The target is the RusA family crossover junction endodeoxyribonuclease from Megamonas funiformis.

Target sequence: MKEPITPTKEMLDRELQLILPIGKSVNHCYITTRNGIKILNKEAKQWFKTVEQIIKQEVLIQGWTKTELTKIVAEAKVYWKDYRTRDTNNLDKNLCDALEGIVLDNDCYLLIRWIDWEVDKNNPRIELKIRVFNPKKDKWIFLTEPLAGRYFSVNIENVAERKKKEG

Starting nanobody, numbered sequentially along the chain: EVQLVESGGGTVQPGGSLRLSCEVSGTNFMIIGMGWDRQAPGKQRELVATITNTGVIEYADSVKGRFAISRDKDKNTVYLEMNNLKPEDTAVYYCDVQTYDYDLNGLIDSWGQGTQVTVSS

Predicted complex (target, then binder):
């Protein structure tokens, strides 16, 4: 995996919006040949063909240029057909494969973030907001010590008074 | 499959306005894009305006600045506001929709039956 480039201001201002049909999980996309080779089943092949058409059309009309060596964030919301128990993690592989080669060069730079889910019986879909990773917006802060002094400007007299009343 | 219900056509004088609407209904589908075509007598059908499900809009040059396309995402309805109508806008206007159909696992193009718009003095 090559080091990602530092994005320019122009790159950080771009956004691509996609609405894609819900695909099947990875477990349901493949069949095994007699030689032990896994290949996509007919339904999965058609789904990828259709989704590629949708993505290519939107990339063109929205003016998105395929990125190279660039971290990409895809914020995702799924609208399920019904309330059956489902896991968005089962969609990630197919989304990554569909976006690779059209939206970005390699899915190792793709960061899918599942934001929410809802049910829409009539119009099941995945909504995606795709943008370049922004170090200022996407800053990761991992705290190594408690913030007690910053959160606990508590009046200790109030705590003592409460104990006197209970005791 | 989806069904299309068009409304809003009629006869107006030059300079008048009309609002067309088209509601898309059905189950187990996803809208890709919506729009309007028109066909005048003896002419080829021409694209008037389109809007994608992500909100990207395009107009034919002949209507740019006079017509406005919009949609109501909650109702799967597309509208065409036609202002400053001219006799050359006289045509049958067709709602067109492209959808992904989950049952057929593919893209489907659908058109309405059309609504007549007549601009005459």
């Amino acid at each position: 995996m090559k080091e990602p480039i530092t994005p320019t201001k122009e790159m950080l201002d771009r956004e691509l919006q996609l609405i894609l049909p819900i695909g099947k999980s990875v477990n349901h996309c493949y069949i095994t040949t007699r030689n032990g080779i896994k290949i996509l089943n007919k339904e999965a092949k058609q789904w990828f063909k259709t989704v590629e058409q949708i993505i290519k059309q939107e990339v063109l009309i929205q003016g998105w240029t395929k990125t190279e060596l660039t971290k990409i964030v895809a914020e995702a919301k799924v609208y399920w057909k019904d309330y059956r128990t489902r896991d968005t993690n089962n969609l990630d592989k197919n989304l990554c494969d569909a976006l690779e080669g059209i939206v970005l060069d390699n899915d190792c730079y793709l960061l899918i973030r599942w934001i929410d889910w809802e049910v829409d019986k009539n119009n099941p879909r995945i909504e995606l907001k795709i943008r370049v990773f922004n170090p200022k917006k996407d800053k990761w802060i991992f705290l190594t010590e408690p913030l007690a002094g910053r959160y606990f400007s508590v009046n200790i007299e109030n705590v003592a008074e409460r104990k006197k009343k209970e005791g | 499959e989806v069904q299309l219900v068009e409304s809003g056509g009629g006869t107006v004088q030059p300079g008048g306005s009309l609002r067309l609407s088209c509601e898309v209904s059905g189950t187990n589908f996803m809208i890709i894009g919506m729009g309007w075509d028109r066909q005048a007598p003896g002419k080829q059908r021409e694209l008037v305006a389109t809007i994608t499900n992500t909100g990207v809009i395009e107009y034919a040059d002949s209507v740019k600045g006079r017509f406005a396309i919009s949609r109501d995402k909650d109702k799967n309805t597309v509208y065409l506001e036609m202002n400053n109508l001219k006799p050359e806008d006289t045509a049958v206007y067709y709602c067109d929709v492209q959808t992904y159909d989950y049952d057929l696992n593919g893209l489907i193009d659908s058109w309405g039956q059309g609504t007549q718009v007549t601009v005459s003095s």

None of these binders has been made or tested; all structures and effects on binding are predictions.

## Step 1: Asn105Gln

Asn105Gln is predicted to be detrimental to binding, so the starting design remains the parent sequence, the best so far. In the binder's CDR3, Asn105 hydrogen-bonds to the backbone of target Glu43 and rests against Gln46. Glutamine still touches Glu43 but loses both interactions, perhaps because its extra methylene carries the amide too far. Binder Phe29 and Asn76 also let go of the target's Asn122–Asn123 loop.

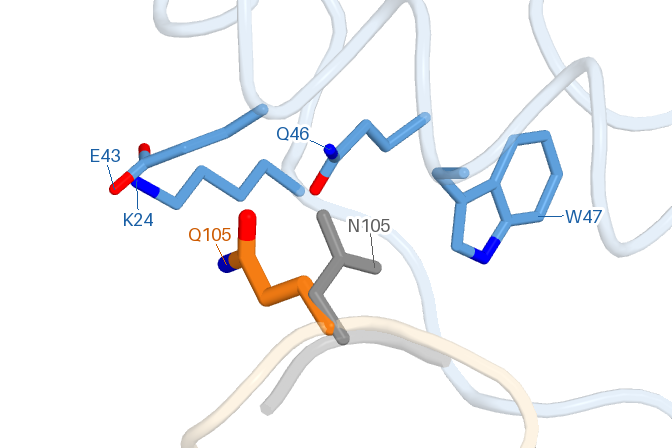
Asn105Gln, with the old side chain in gray, the new one in orange, and target Lys24, Glu43, Gln46 and Trp47 in blue. Here and below, any dashes link polar atoms that lie close in one sampled model; the text counts only contacts that most of the models share.

## Step 2: Tyr102Asn and Leu107Met

Carrying Tyr102Asn and Leu107Met, the modelled complex is far less stable than the parent's. Both sites are in CDR3. Tyr102 lies against target Pro21, Ile22 and Pro124 and hydrogen-bonds to the backbone of the last two, while Leu107 touches target Thr50. The variant cannot be placed reliably. I suspect the lost ring, since asparagine offers prolines little nonpolar surface, but methionine may contribute.

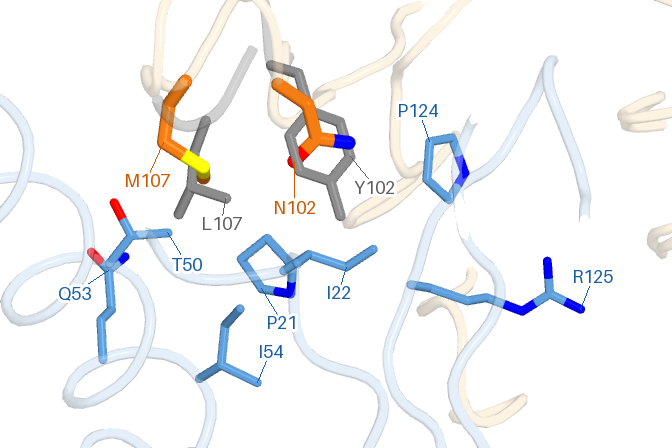
Tyr102Asn and Leu107Met near target Pro21, Ile22, Thr50 and Pro124.

## Step 3: Tyr100Asp and Leu107Met

For Tyr100Asp with Leu107Met, the computed effect on binding is strongly negative. Tyr100, also in CDR3, spans target Pro21 and Thr50. Aspartate would put a short, charged group against that largely nonpolar surface, and no dependable binding mode emerges. Methionine is present again, so we cannot apportion the loss.

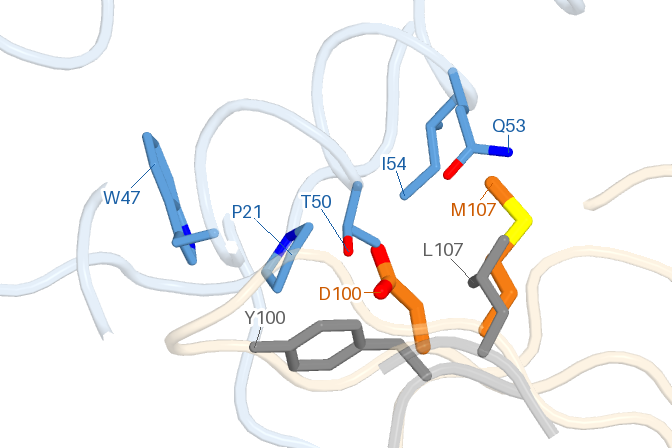
Tyr100Asp and Leu107Met laid onto the parent's pose, near target Pro21, Trp47, Thr50 and Ile54.

## Step 4: Leu107Tyr

Leu107Tyr appears detrimental to predicted binding. Tyrosine keeps leucine's contact with target Thr50, and binder Tyr100 and Asn105 gain contacts with target Trp47 and Glu43, respectively. However, binder Thr54 loses its hydrogen bond to target Gln62, and binder Phe29 leaves the Asn122–Asn123 loop. The larger ring may shift how the nanobody sits.

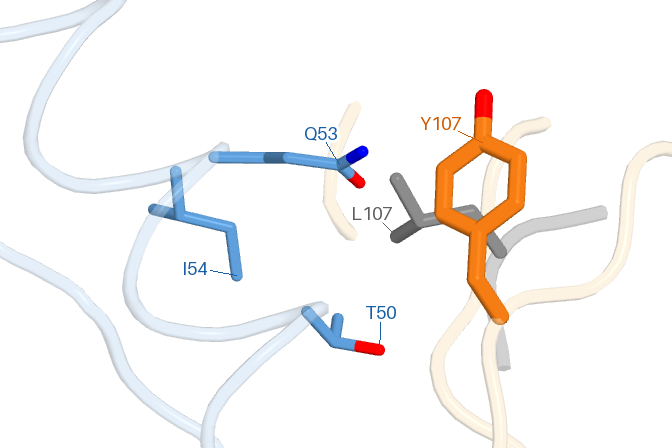
Leu107Tyr beside target Thr50, Gln53 and Ile54.

## Step 5: Gly26Glu and Asn105His

With Gly26Glu and Asn105His, the complex is expected to be much less stable than the parent's. Gly26 in CDR1 only grazes target Asn122, and glutamate finds no lasting partner. Histidine at 105 behaves like glutamine, touching target Glu43 but giving up the hydrogen bond and the Gln46 contact. Binder Phe29 and Asn76 again disengage. Replacing a flexible glycine could add its own cost.

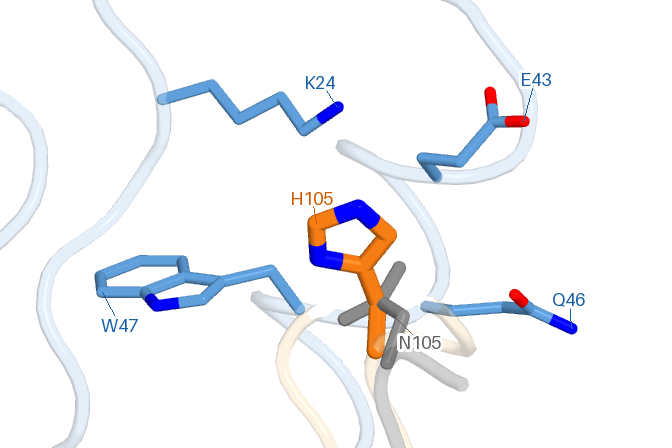
Asn105His beside target Lys24, Glu43, Gln46 and Trp47.

## Step 6: Tyr100His and Tyr102Ser

Tyr100His with Tyr102Ser computes as strongly negative for binding. The two tyrosines both contact target Pro21, extending toward Thr50 and Pro124, respectively. With a smaller polar ring and a short alcohol in their place, the binder's position becomes uncertain. Too little hydrophobic surface probably remains.

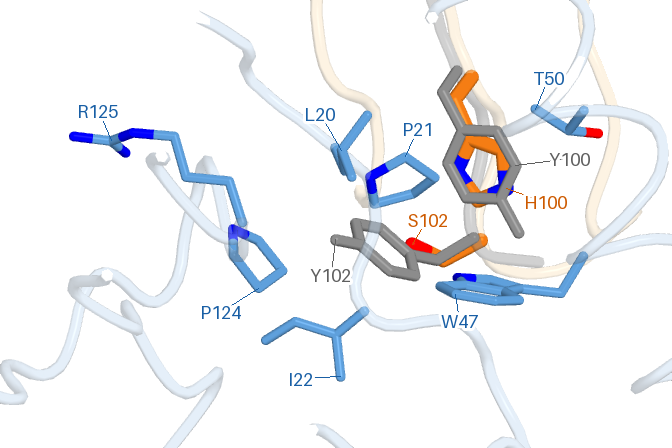
Tyr100His and Tyr102Ser near target Pro21, Ile22, Thr50 and Pro124.

## Step 7: Tyr100Leu and Leu107Arg

Tyr100Leu and Leu107Arg together are predicted to be very detrimental to binding. Both original side chains touch target Thr50, and without them there is no trustworthy model of the complex. Leucine is hydrophobic but lacks a flat face for target Pro21, while arginine brings charge to a nonpolar contact. Either could be responsible.

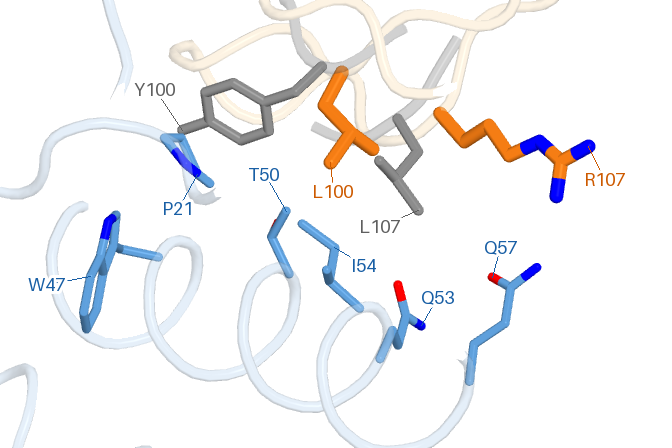
Tyr100Leu and Leu107Arg near target Pro21, Thr50, Gln53 and Ile54.

## Step 8: Gly33Ser and Tyr100Phe

Carrying Gly33Ser and Tyr100Phe, the modelled complex is more stable than the parent's, and this becomes the parent sequence. Position 33 in CDR1 has no persistent target contact before or after. Phe100 retains target Pro21 and Thr50, so the hydroxyl seems dispensable. Binder Asn105 gains target Trp47 and a backbone hydrogen bond with Thr50, and binder Leu107 reaches target Ile54. Either mutation could cause this closer fit.

Binder Phe29 and Asn76 lose their contacts here too, so that loss alone is unlikely to explain the earlier setbacks.

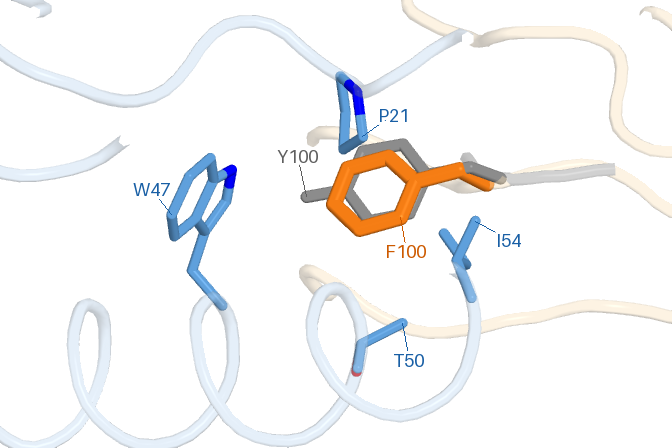
Tyr100Phe with target Pro21, Trp47, Thr50 and Ile54.

## Step 9: Val56Leu and Leu107Ile

The computed result of Val56Leu with Leu107Ile is strongly negative for binding. In CDR2, leucine touches target Ile61 just as valine does. Ile107 keeps target Thr50 but loses Ile54, as does binder Ile32, and Asn105 gives up its newly gained interactions. Branching nearer the backbone at 107 may fit this helix poorly, though added bulk at 56 could also displace the binder.

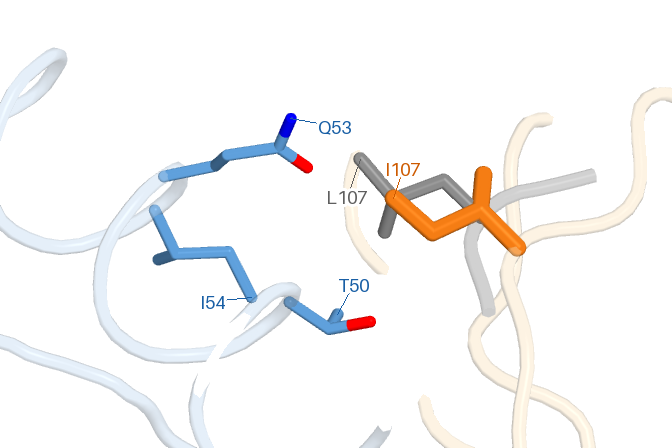
Leu107Ile beside target Thr50, Gln53 and Ile54.

## Step 10: Met30Phe and Asn105Gly

Met30Phe with Asn105Gly appears detrimental to predicted binding. Met30 in CDR1 lies against target Ile19, Leu20, Pro21 and Arg125; phenylalanine keeps these and adds Ile54. Gly105 loses asparagine's hydrogen bonds and only brushes target Glu43 and Gln46. Other contacts shuffle, with binder Ile32 and Leu107 both leaving target Ile54. The missing amide is a plausible cause, but Phe30 is not tested alone.

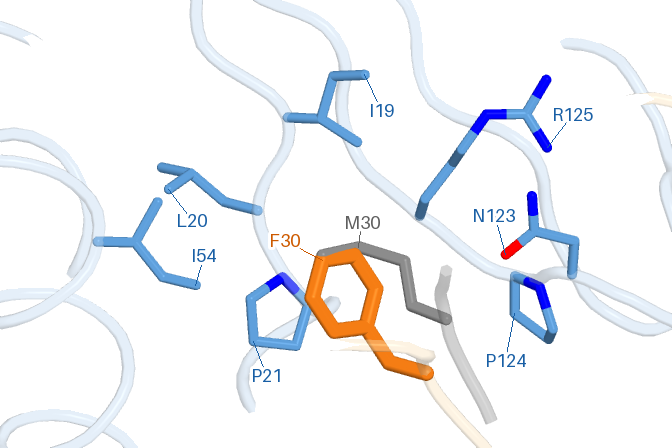
Met30Phe among target Ile19, Leu20, Pro21, Ile54 and Arg125.

## Step 11: Tyr102Phe

With Tyr102Phe, the complex is predicted to be more stable than the parent's, and the mutation is carried forward. Both hydrogen bonds to the target backbone disappear, yet the ring keeps target Pro21, Ile22 and Pro124 and adds Asn123. Binder Phe100 gains target Gly23, Thr52 gains Ile61, and Gln98 hydrogen-bonds to Gln57, while binder Met30 loses target Leu20 and Ile32 loses Ile54. The ring seems to be what matters; the hydroxyl's bonds may not repay the cost of stripping away its water.

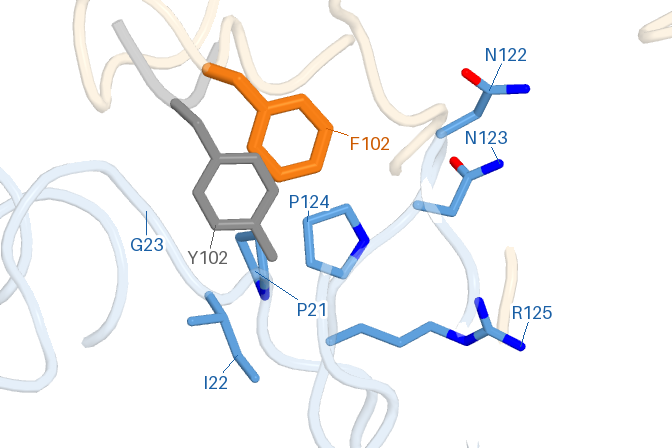
Tyr102Phe among target Pro21, Ile22, Asn123 and Pro124.

## Step 12: Gln98Leu and Leu107Tyr

Gln98Leu with Leu107Tyr computes as strongly negative for binding. Leucine cannot make the hydrogen bond from Gln98 in CDR3 to target Gln57. Tyrosine, already unfavorable alone, replaces a leucine now nestled against target Thr50, Gln53 and Ile54. The variant has no reliable placement, and both mutations may contribute.

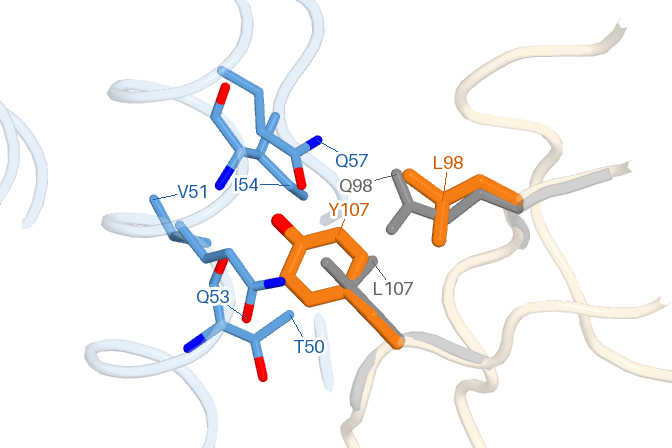
Gln98Leu and Leu107Tyr laid onto the parent's pose, near target Thr50, Gln53, Ile54 and Gln57.

## Step 13: Thr52His and Val56Ala

Thr52His with Val56Ala is predicted to be beneficial to binding, giving a new parent sequence. In CDR2, Thr52 touches only target Ile61; histidine keeps that contact, lies against target Glu58 and hydrogen-bonds to it. Ala56 retains target Ile61 but drops valine's contact with Gln62, and binder Ile32 regains target Ile54. An imidazole is a natural partner for a carboxylate, and alanine may make room for it, although the two effects are not separated.

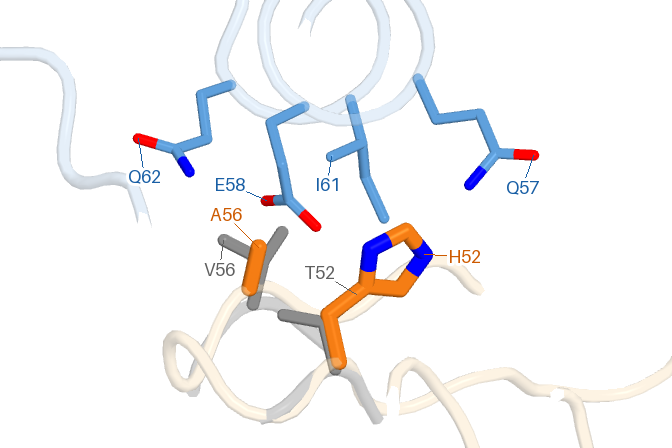
Thr52His and Val56Ala beside target Gln57, Glu58, Ile61 and Gln62.

## Step 14: Ile57Asn

Carrying Ile57Asn, the modelled complex is about as stable as the parent's, and the parent is kept. Either side chain at this CDR2 position only skims target Ile61, which probably explains why polarity matters so little here.

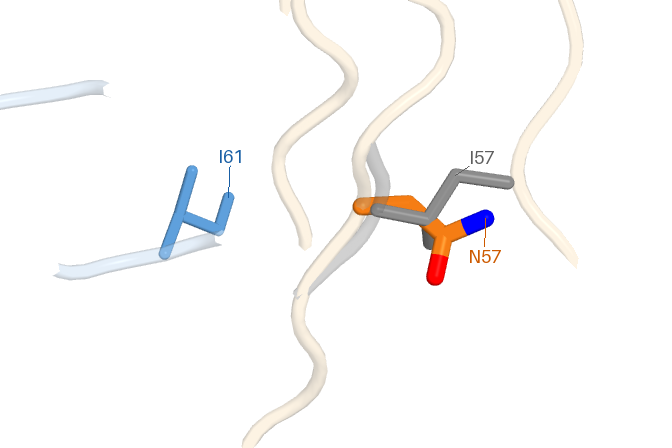
Ile57Asn near target Ile61.

## Step 15: Met30Ile and Asn105Ser

For Met30Ile with Asn105Ser, the computed effect on binding is strongly negative. By now Asn105 touches target Gly23, Lys24, Gln46 and Trp47, hydrogen-bonds to the backbones of Lys24 and Glu43, and keeps its backbone bond with Thr50. Serine is probably too short to maintain that network. Isoleucine may also follow target Ile19, Pro21 and Arg125 less well than flexible methionine. The variant's binding mode is unresolved.

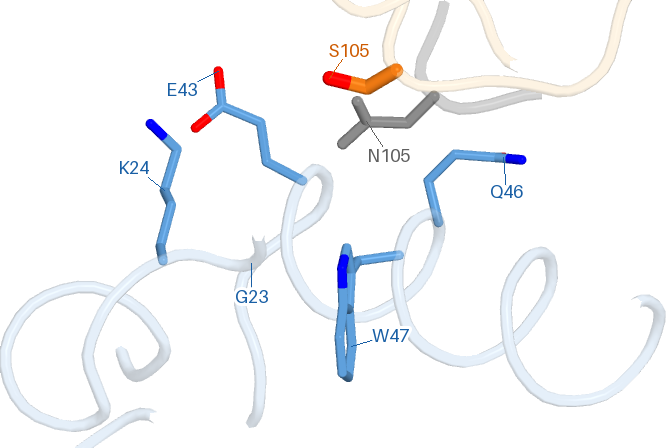
Asn105Ser among target Gly23, Lys24, Glu43, Gln46 and Trp47.

## Step 16: Thr54Ile and Phe100His

Thr54Ile and Phe100His together are expected to be very detrimental to binding. Thr54 in CDR2 touches target Leu18, Ile19 and Glu58 and hydrogen-bonds to Glu58, which isoleucine's side chain cannot do. Histidine puts a polar ring where Phe100 meets target Pro21, Gly23 and Thr50. No convincing complex emerges, and either mismatch could be responsible.

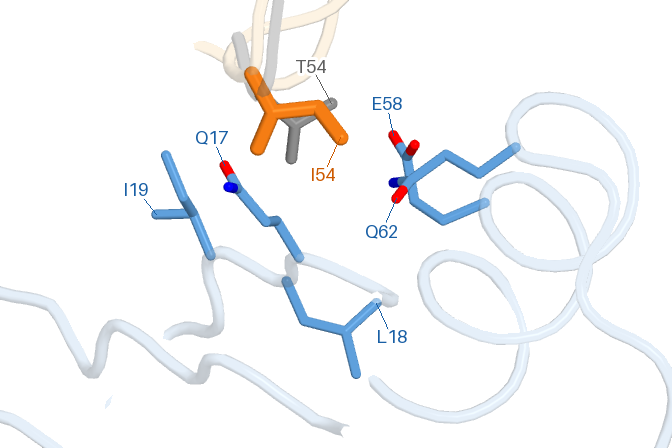
Thr54Ile beside target Leu18, Ile19, Glu58 and Gln62.

## Step 17: Phe29Leu and Phe100Ile

With Phe29Leu and Phe100Ile, the predicted complex is far less stable than the parent's. Position 29 in CDR1 is marginal to the interface with either residue, just grazing target Asn122. Ile100 keeps target Pro21 and Thr50 but loses Gly23. Binder Phe102 comes away from target Pro21 and Ile22, and Thr54 loses its packing against Glu58, while Met30 regains Leu20. The ring at 100 may help seat Phe102, though Leu29 could also disturb its own loop.

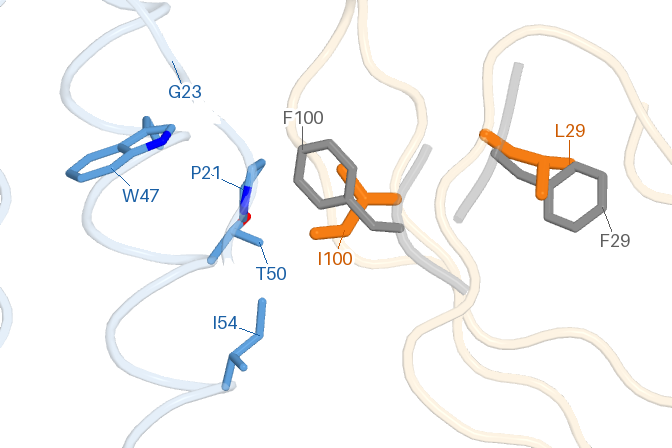
Phe29Leu and Phe100Ile, with target Pro21, Gly23, Trp47, Thr50 and Ile54.

## The final design and the target's preferences

The best design comes from step 13 and carries Gly33Ser, Thr52His, Val56Ala, Tyr100Phe and Tyr102Phe. It is predicted to bind far better than the starting nanobody, with a confidently modelled interface.

Final sequence: EVQLVESGGGTVQPGGSLRLSCEVSGTNFMIISMGWDRQAPGKQRELVATIHNTGAIEYADSVKGRFAISRDKDKNTVYLEMNNLKPEDTAVYYCDVQTFDFDLNGLIDSWGQGTQVTVSS

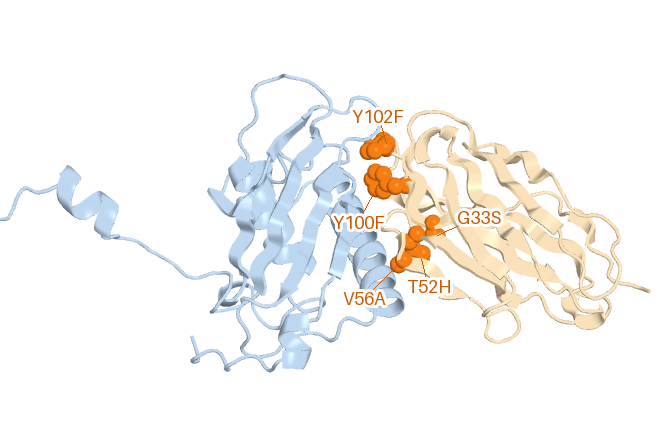
The final complex, with the target in pale blue, the binder in pale orange and the mutated side chains as orange spheres.

The predictions favor two phenyl rings, at binder positions 100 and 102, over the target surface around Pro21. They favor asparagine at 105, whose amide can reach the target backbone at Lys24 and Glu43, and leucine at 107 against target Thr50, Gln53 and Ile54. In CDR2, they favor hydrogen-bond donors for target Glu58, namely His52 and Thr54, with a small residue at 56 beside target Ile61. Binder Met30 and Ile32 add hydrophobic contact, and Gln98 pairs with target Gln57. Position 57 tolerates a polar replacement.

The predictions argue against losing the six-membered rings at 100 and 102, lengthening or shortening the side chain at 105, and replacing Leu107, even with its isomer. Much of this evidence comes from paired mutations; the clearest single-site lessons are to keep Asn105 over glutamine, keep Leu107 over tyrosine, and choose phenylalanine over tyrosine at 102.